Notes on an antibody against a DUF7716 domain-containing protein

The surface covered by this antibody is built from the first few residues of the target, the strand they lead into, one face of the first helix, and the loop that follows that helix. It is a mixed surface, with nonpolar side chains near the chain's start and acidic and basic ones along the helix and loop. The target is a DUF7716 domain-containing protein from Vibrio nigripulchritudo, and the sequence shown may be only one domain of it. The binder is an antibody Fv, a heavy-chain and a light-chain variable domain. Structures and outcomes alike were computed, not measured, so every statement about binding here is a prediction.

Target sequence: MYLPKKNKLTFSDLSKIIIESNDLNLGTFCIYTTNSDVIISERTDVYIDDYPTGDEEGEDLFSDFVIEHNLELLYYGDQFVDVINNLRAQNVPLTIENIIIAANFWLENDNFFTFSG

Starting binder, heavy chain then light chain: VH: DVQLQESGPSLVKPSQTLSLTCSVTGDTLSLTLWSWIRKFPGNRLEYMGYVFNEEISDYNPSLKSRISITRDTSKNQYYLDLNSVTTEDTATYYCANLNKDYWGQGTLVTVSA VL: DIVLTQSPATLSVTPGNSVSLSCRASQSIRNALHWYQQKSHESPRLLIKYASTLVSGIPSRFSGSGSGTDFTLSINSVETEDFGMYFCQQGFSDPPTFGGGTKLEIK

Modelled complex:
Amino acid sequence: MYLPKKNKLTFSDLSKIIIESNDLNLGTFCIYTTNSDVIISERTDVYIDDYPTGDEEGEDLFSDFVIEHNLELLYYGDQFVDVINNLRAQNVPLTIENIIIAANFWLENDNFFTFSG
Amino acid sequence: DVQLQESGPSLVKPSQTLSLTCSVTGDTLSLTLWSWIRKFPGNRLEYMGYVFNEEISDYNPSLKSRISITRDTSKNQYYLDLNSVTTEDTATYYCANLNKDYWGQGTLVTVSA
Amino acid sequence: DIVLTQSPATLSVTPGNSVSLSCRASQSIRNALHWYQQKSHESPRLLIKYASTLVSGIPSRFSGSGSGTDFTLSINSVETEDFGMYFCQQGFSDPPTFGGGTKLEIK
Repeated sequence: MYLPKKNKLTFSDLSKIIIESNDLNLGTFCIYTTNSDVIISERTDVYIDDYPTGDEEGEDLFSDFVIEHNLELLYYGDQFVDVINNLRAQNVPLTIENIIIAANFWLENDNFFTFSG
Repeated sequence: DVQLQESGPSLVKPSQTLSLTCSVTGDTLSLTLWSWIRKFPGNRLEYMGYVFNEEISDYNPSLKSRISITRDTSKNQYYLDLNSVTTEDTATYYCANLNKDYWGQGTLVTVSA
Repeated sequence: DIVLTQSPATLSVTPGNSVSLSCRASQSIRNALHWYQQKSHESPRLLIKYASTLVSGIPSRFSGSGSGTDFTLSINSVETEDFGMYFCQQGFSDPPTFGGGTKLEIK
């Protein structure tokens, strides 16, 4: 309802939505893309959809939309929001360039990027 | 400063379409969720839905068969159309953006024969 | 839909005293609970986001606590401008929903 789920967005557009919301009313969500090994750029195609559920064996059970469009999980929504909030805590400008750096670093390192002031 | 201002009729007859306009100043209708929220007598608030762009909108399931939210970026306005109204649609209608904490002043719409 | 139940419906207080307002969710919403104030003939105004984060420009006498299903808005030393309606709102699950409100009025 308050995110444009199941629509093709650029990473830049998705980032703007998250930044301008100040994390308000984002709900539970995940970010999907066609290739989860991508190095994120501002024009990277992304989709917002629900968290996967668990099957009886504990494996992720993705939505019909994710399956039908051959999408791959890029970010759990909480993890992406944490990346954004880490930037805010560092008093770093929330530019798309800084978000891309932080987002790619987190995917590679499972840790937050520290900007030197 | 950002301002949202509702305009439209204050009285609508049952079975008609309620049509409201939200005029936005101080910000553009950019890629975010521009919403309508209503407050019924007795202070119950209901999120009605949003428009994101000309192709993407979504609505509260309780209203989905009779609601349309659209926008006109050249006028920096977005709109509510609520079809087939009944007296139960009497409420104060707000244009809002919950993600940015933008709210209009609200406009009371009474549905009465 | 997630139901938010606010209590009490009305709270009468003498200015200078402290109060607490309750909001309970029908299922866990983690910390995705926001508090709004609405005075007569005004639009809602965000006070507290994510259960406990005070919004910039809101007086420090307001605070929020809780997680999961039970949430509290506290007002330390109520001032005359604080009277009005208070709503909680969940941003965890679609659609966003609001509590029924607590009216804060002068005793």

Residues are numbered sequentially along each chain as shown, not by an antibody numbering scheme. In the starting model, heavy-chain L33 and Y50 lay against the target's N-terminal residues Y2, L3 and P4, while heavy-chain F52 reached L9 and I17 of the target. Heavy-chain K100 paired with the target's E20. The light chain covered the target's M1 and Y2 and the loop from D23 to T28. Each variant below was compared with the running best, which at first was this starting binder.

The first variant carried heavy-chain S30T, in CDR-H1. S30 sat at the edge of the interface, just within reach of the target's E20. The S30T variant was predicted to leave this binder just as able to bind the target, so the starting binder stayed the running best. T30 packed against E20 and hydrogen-bonded to it, and a few light-chain contacts appeared with the target's Y51, T28 and D23. Threonine keeps serine's hydroxyl and adds a methyl group, but the extra contact probably contributed little.

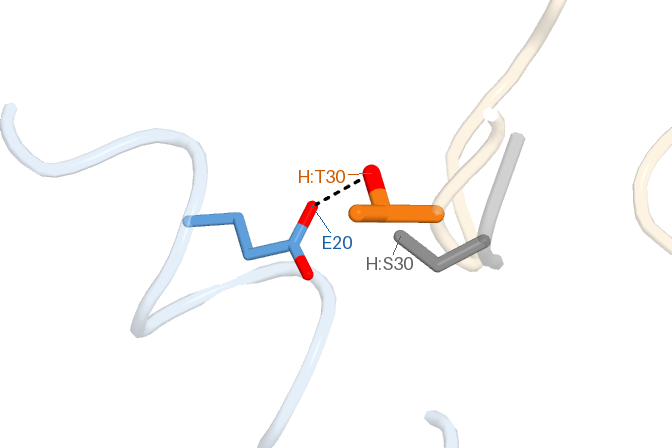
Heavy-chain S30T, with the old side chain in gray, the new one in orange and the target's E20 in blue. Throughout, dashed lines are the polar contacts of just the one model drawn; the description keeps to bonds found in a majority of the models.

The same position was then changed to alanine, heavy-chain S30A, which removes the hydroxyl near E20. Following S30A, this binder was predicted to bind the target as strongly as before, and the running best was unchanged. A30 packed on the target's E20, while heavy-chain K100 no longer packed there. With threonine and alanine both neutral, a hydroxyl at this edge position seems optional.

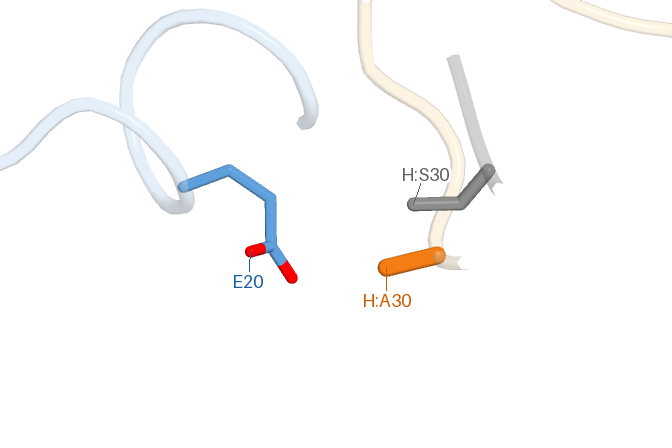
Heavy-chain S30A beside the target's E20.

The next variant combined two mutations, heavy-chain I56A in CDR-H2 and light-chain G91V in CDR-L3. I56 packed on the target's N7. G91 used its backbone to hydrogen-bond to the target's Y2 and G27. The binder with I56A and G91V was predicted to match the running best, which therefore stayed in place. A56 still packed on N7, and V91 packed on Y2. The binder also shifted on the target, bringing heavy-chain L98 and N99 and light-chain H34 against Y2 but taking heavy-chain K100 off E20. Because the mutations came together, a gain from one could have hidden a loss from the other.

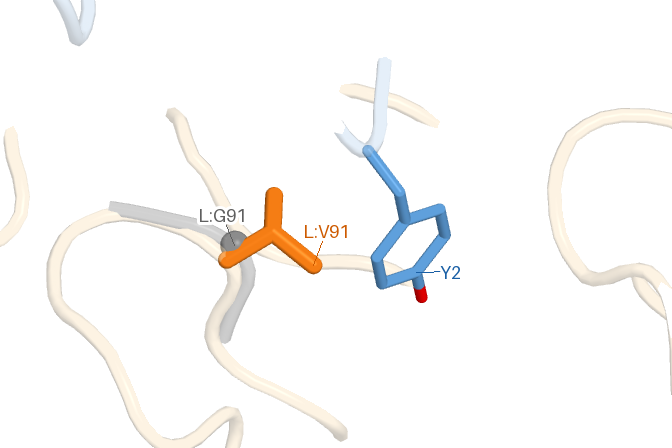
Light-chain G91V, with the old binder laid onto the new pose and the target's Y2 drawn.

Another pair followed, heavy-chain Y59M in CDR-H2 and heavy-chain N99Y in CDR-H3. Y59 only grazed the target's M1. N99 did more, its side chain hydrogen-bonding to the backbone of the target's Y2 while packing on S21. The Y59M and N99Y variant was predicted to leave this binder far less able to bind the target, and it was not carried forward. The model gave no dependable placement for either new residue. Tyrosine is much larger than asparagine and may not have fitted at position 99, but the pair does not show which mutation did the harm.

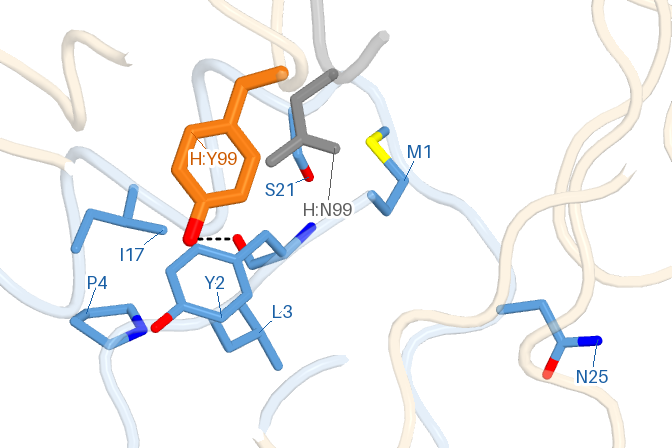
Heavy-chain N99Y, with the target's M1, Y2, L3, P4, I17, S21 and N25.

Light-chain D94I came next, in CDR-L3. The side chain of D94 hydrogen-bonded to the backbone of the target's M1 and packed on that residue. Following D94I, this binder was predicted to bind the target more weakly, and the running best stood. The position of I94 against the target could not be modelled reliably. Isoleucine's side chain cannot form hydrogen bonds, so losing the polar link to M1 is a likely reason.

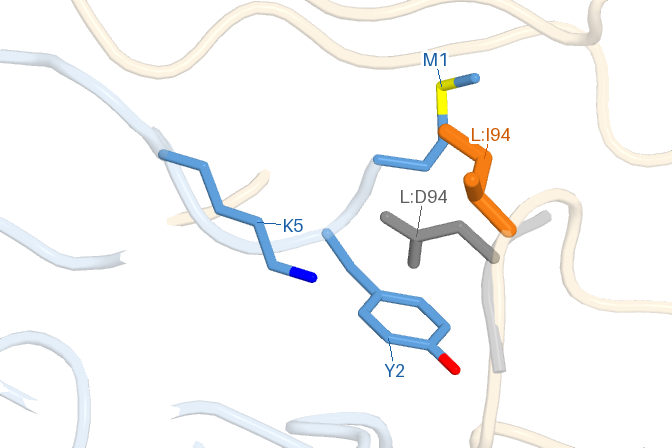
Light-chain D94I, laid onto the earlier design's pose, with the target's M1, Y2 and K5.

Heavy-chain F52I changed a CDR-H2 residue that packed on the target's L9 and I17. The binder with F52I was predicted to match the running best, and the starting binder remained the reference. I52 packed on the target's P4 instead, while heavy-chain L31 gained contact with K16 and light-chain R30 with Y51. Both side chains are nonpolar, which may be why this greasy part of the surface tolerated the exchange.

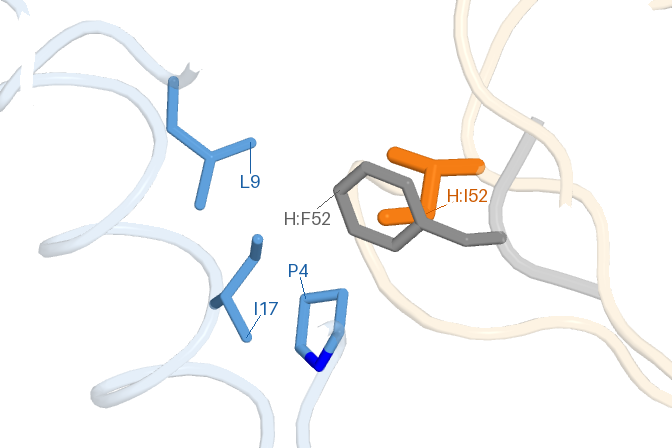
Heavy-chain F52I, with the target's P4, L9 and I17.

Light-chain R30Y replaced a CDR-L1 arginine that had no lasting contact with the target. The R30Y variant was predicted to leave this binder less able to bind the target, so it was set aside. Y30 did pack on the target's T28, and light-chain K49 reached D23, but the whole pose moved. The contacts do not explain the loss, since the new residue touched more of the target than the old one had.

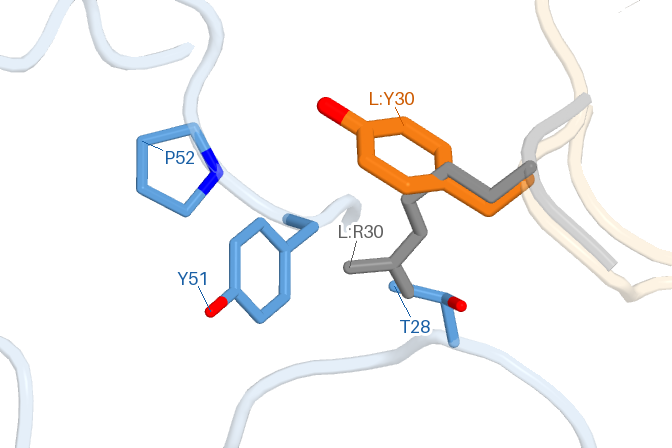
Light-chain R30Y, with the old binder laid onto the new pose and the target's T28, Y51 and P52.

Light-chain P95D was a change in CDR-L3, where P95 packed on the target's M1. Following P95D, this binder was predicted to bind the target more weakly, and the running best did not change. D95 came only to the margin of Y2. Its neighbor, light-chain D94, gained a backbone hydrogen bond to Y2 and a salt bridge with the target's K6, which evidently did not compensate. A likely reason is that a charged residue is a poor substitute for proline against nonpolar M1.

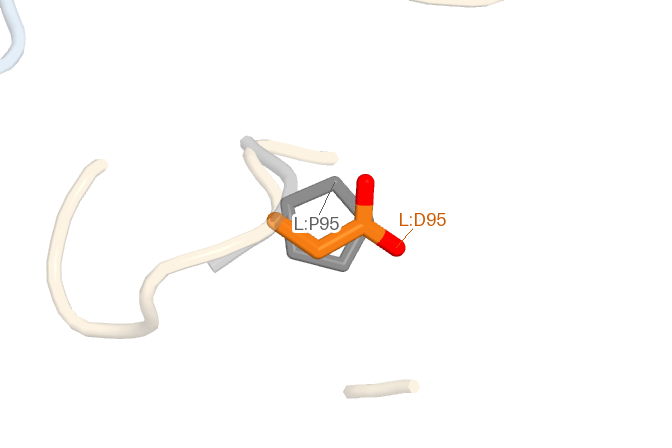
Light-chain P95D, with the old binder laid onto the new pose and no target residue close enough to be drawn.

Light-chain G91A returned to the CDR-L3 glycine whose backbone hydrogen-bonded to the target's Y2 and G27. The binder with G91A was predicted to outbind the running best, and it became the new running best. A91 packed on Y2 in a shifted pose, without the glycine's hydrogen bonds. Heavy-chain L98 and N99 now packed on Y2 as well, and heavy-chain L31 on K16. Alanine's small methyl group probably favored nonpolar contact with Y2. The earlier valine also packed there, but it came with I56A, so the two side chains cannot be compared cleanly.

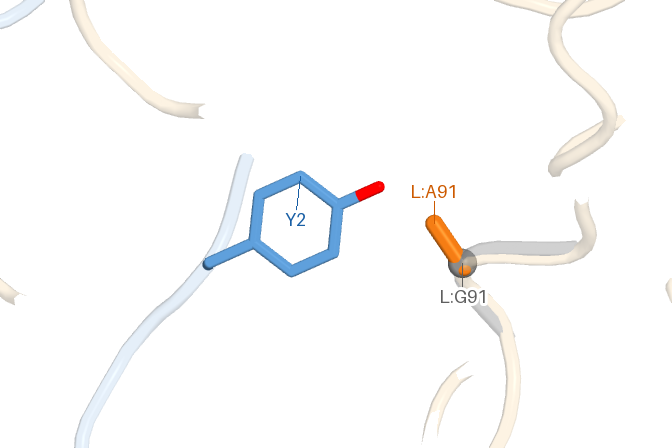
Light-chain G91A, with the old binder laid onto the new pose and the target's Y2.

From here each variant was built on the binder carrying G91A. Heavy-chain D101K reversed a charge in CDR-H3, where D101 barely reached the target's N22. The D101K variant was predicted to leave this binder just as able to bind the target, and the G91A binder stayed the running best. K101 found no lasting partner, light-chain Y50 moved onto D23, and heavy-chain L31 lost K16. A new charge with nothing opposite it would be expected to add little.

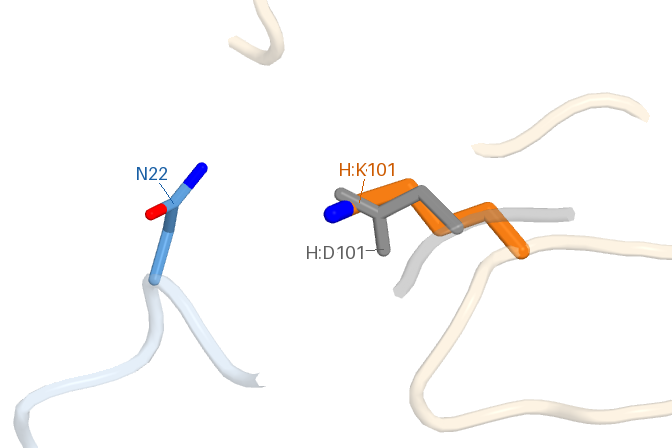
Heavy-chain D101K beside the target's N22.

Heavy-chain K100H altered the neighboring residue. K100 packed on the target's E20, formed a salt bridge with it, and made a backbone hydrogen bond to N22. Following K100H, this binder was predicted to bind the target as strongly as before, so the running best was kept. H100 only skirted E20, and heavy-chain L31 again lost K16. The contacts do not show what made up for the missing salt bridge.

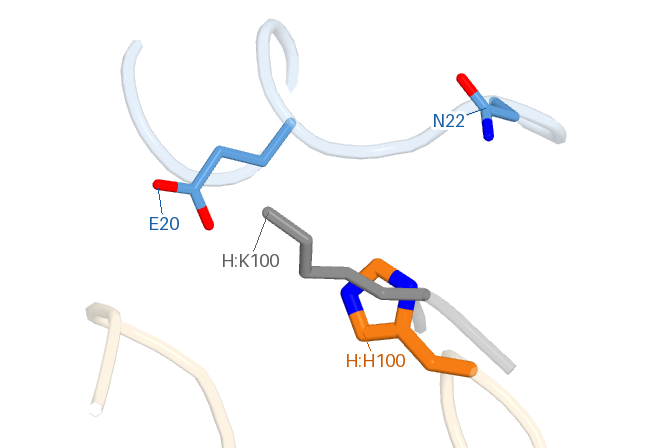
Heavy-chain K100H, with the target's E20 and N22.

Two light-chain mutations were then made together, H34D in CDR-L1 and P96E in CDR-L3. H34 was at the fringe of the target's Y2, and P96 packed on that same tyrosine. The binder with H34D and P96E was predicted to match the running best, which was retained. D34 hydrogen-bonded to Y2, E96 still packed on it, and light-chain Q89 joined them. Y2 has both a ring and a hydroxyl, so it can plausibly accept polar neighbors, though the separate effects remain unknown.

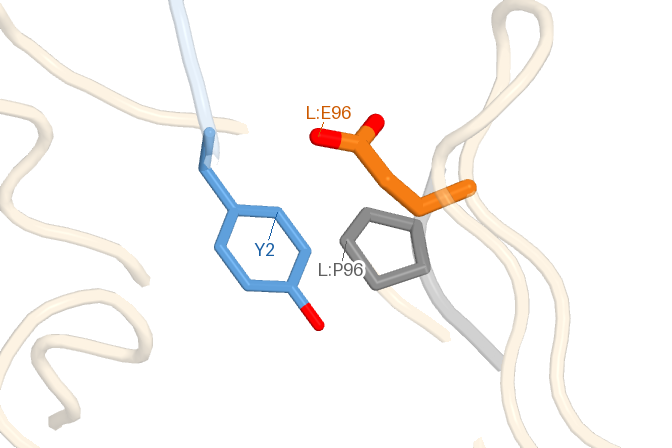
Light-chain P96E beside the target's Y2.

Light-chain A32P was made in CDR-L1, where A32 just brushed the target's T28. The A32P variant was predicted to leave this binder just as able to bind the target, and the running best was unchanged. P32 packed on T28, as did light-chain R30. Light-chain K49 gave up its salt bridge with D23, while light-chain Y50 gained a hydrogen bond to that aspartate. These gains and losses may have roughly cancelled.

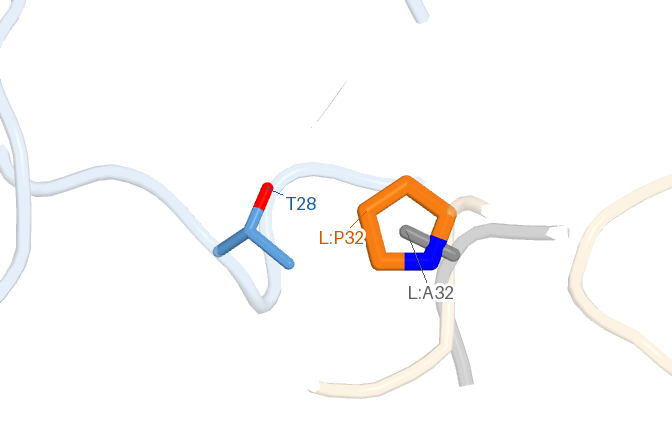
Light-chain A32P beside the target's T28.

Heavy-chain L33Y changed a CDR-H1 leucine that packed on the target's Y2, L3 and P4. Following L33Y, this binder was predicted to bind the target far more weakly, and the mutation was dropped. The model could not place Y33 with any certainty. Tyrosine is bulkier than leucine and carries a polar hydroxyl, so it probably suited this nonpolar contact poorly.

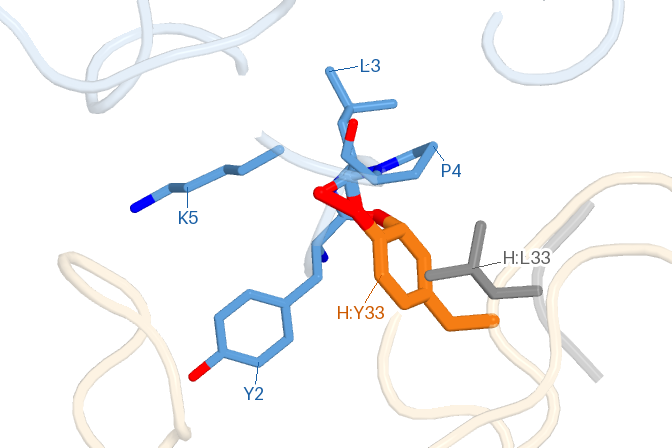
Heavy-chain L33Y, with the target's Y2, L3, P4 and K5.

Heavy-chain S30G came back to the edge of CDR-H1. In the running best, S30 packed on the target's E20 and hydrogen-bonded to it. The binder with S30G was predicted to match the running best, which stayed as it was. G30 hardly met E20, and the salt bridges from heavy-chain K100 to E20 and from light-chain K49 to D23 disappeared, while light-chain Y50 picked up D23. Like threonine and alanine before it, glycine suggests that the side chain here matters little.

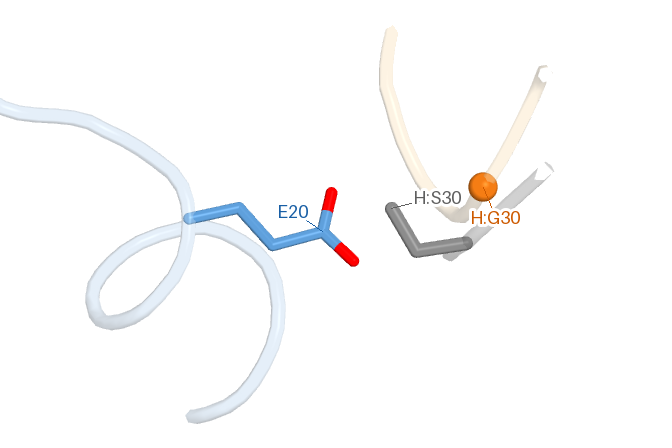
Heavy-chain S30G beside the target's E20.

Heavy-chain L31Y changed the next residue along, a leucine that packed on the target's K16. The L31Y variant was predicted to leave this binder better able to bind the target, and it became the new running best. Y31 kept the packing on K16 and added a hydrogen bond to it. Tyrosine offers a broad ring and a polar hydroxyl, a combination that probably suits a lysine better than leucine does.

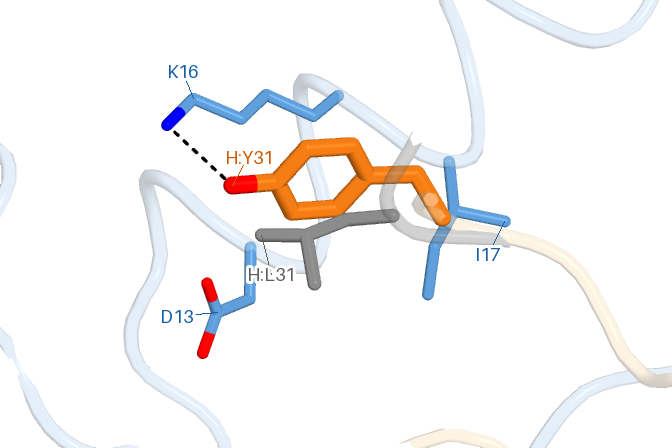
Heavy-chain L31Y, with the target's D13, K16 and I17.

With G91A and L31Y both in place, heavy-chain Y50F removed a single hydroxyl in CDR-H2, from a tyrosine that packed on the target's P4. Following Y50F, this binder was predicted to bind the target more weakly, and the running best was kept. F50 packed on P4 just as Y50 had. The hydroxyl is the only difference between the two side chains, so it presumably helps, but no contact with the target shows how.

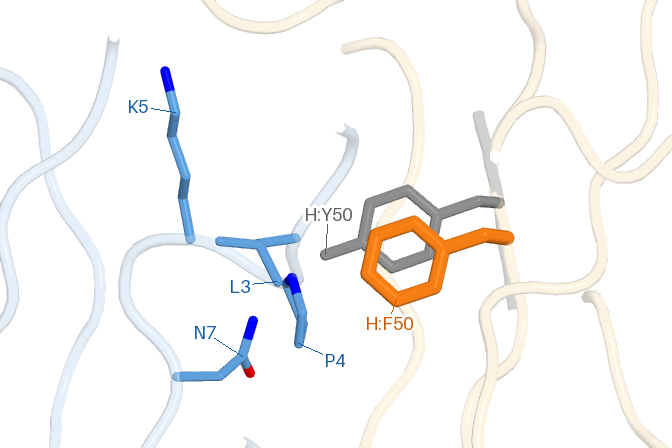
Heavy-chain Y50F, with the target's L3, P4, K5 and N7.

The next variant paired heavy-chain D101K, now on the newer background, with light-chain Y50Q in CDR-L2. D101 had no lasting contact with the target. Light-chain Y50 hydrogen-bonded to the backbone of the target's M1 and packed on D23 and N25. The binder with D101K and Y50Q was predicted to outbind the running best, and it replaced it. K101 now formed a salt bridge with D23 and packed on D23 and L26, while Q50 kept only N25. Light-chain H34 gained L26 and heavy-chain Y31 gained I17, though heavy-chain F52 lost P4 and light-chain P96 lost Y2. The opposite charges of K101 and D23 probably helped. D101K alone had been neutral, but on a binder without Y31, and Y50Q was never tried alone, so the gain belongs to the pair.

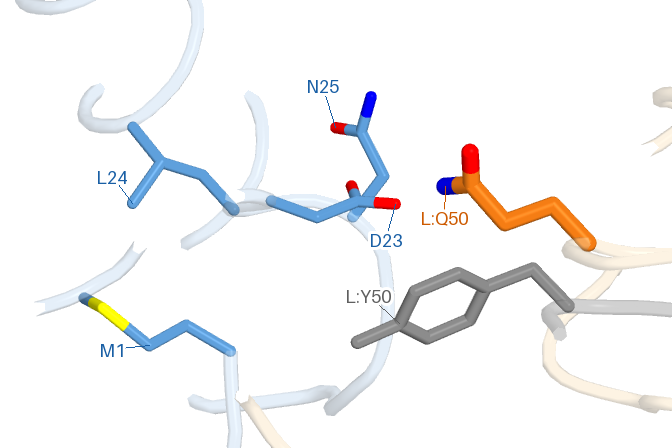
Light-chain Y50Q, with the target's M1, D23, L24 and N25.

That last variant was the best overall. It carried heavy-chain L31Y and D101K and light-chain Y50Q and G91A, and it was predicted to bind far more strongly than the starting binder.

Final binder, heavy chain then light chain: VH: DVQLQESGPSLVKPSQTLSLTCSVTGDTLSYTLWSWIRKFPGNRLEYMGYVFNEEISDYNPSLKSRISITRDTSKNQYYLDLNSVTTEDTATYYCANLNKKYWGQGTLVTVSA VL: DIVLTQSPATLSVTPGNSVSLSCRASQSIRNALHWYQQKSHESPRLLIKQASTLVSGIPSRFSGSGSGTDFTLSINSVETEDFGMYFCQQAFSDPPTFGGGTKLEIK

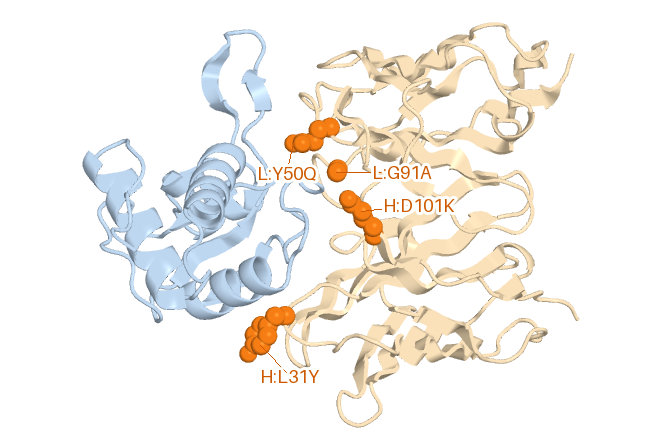
The whole final complex, with the target in pale blue, the binder in pale orange and the side chains that differ from the start as orange spheres.

What does this target want from a binder? Around the target's Y2, L3 and P4, the predictions favor a nonpolar side chain of leucine's size at heavy-chain 33, and they speak against tyrosine there. They favor tyrosine over phenylalanine at heavy-chain 50, and a small alanine over glycine at light-chain 91. Heavy-chain 52 can be phenylalanine or isoleucine. Asparagine at heavy-chain 99 is best kept, with the caution that its replacement was tested only alongside Y59M.

Along the helix, the predictions favor tyrosine at heavy-chain 31, where it can meet K16 of the target. Heavy-chain 30 is permissive, and the salt bridge from heavy-chain K100 to E20 looks helpful but dispensable. At the loop, a lysine at heavy-chain 101 facing the target's D23 looks promising, but only in company with light-chain Q50. On the light chain, the predictions favor keeping D94, P95 and R30, and they advise against an acidic residue at 95 or a greasy one at 94. The broader lesson is to match nonpolar to nonpolar near the target's first residues, to place positive charge opposite its acidic ones, and to be wary of added bulk where a side chain is already closely packed.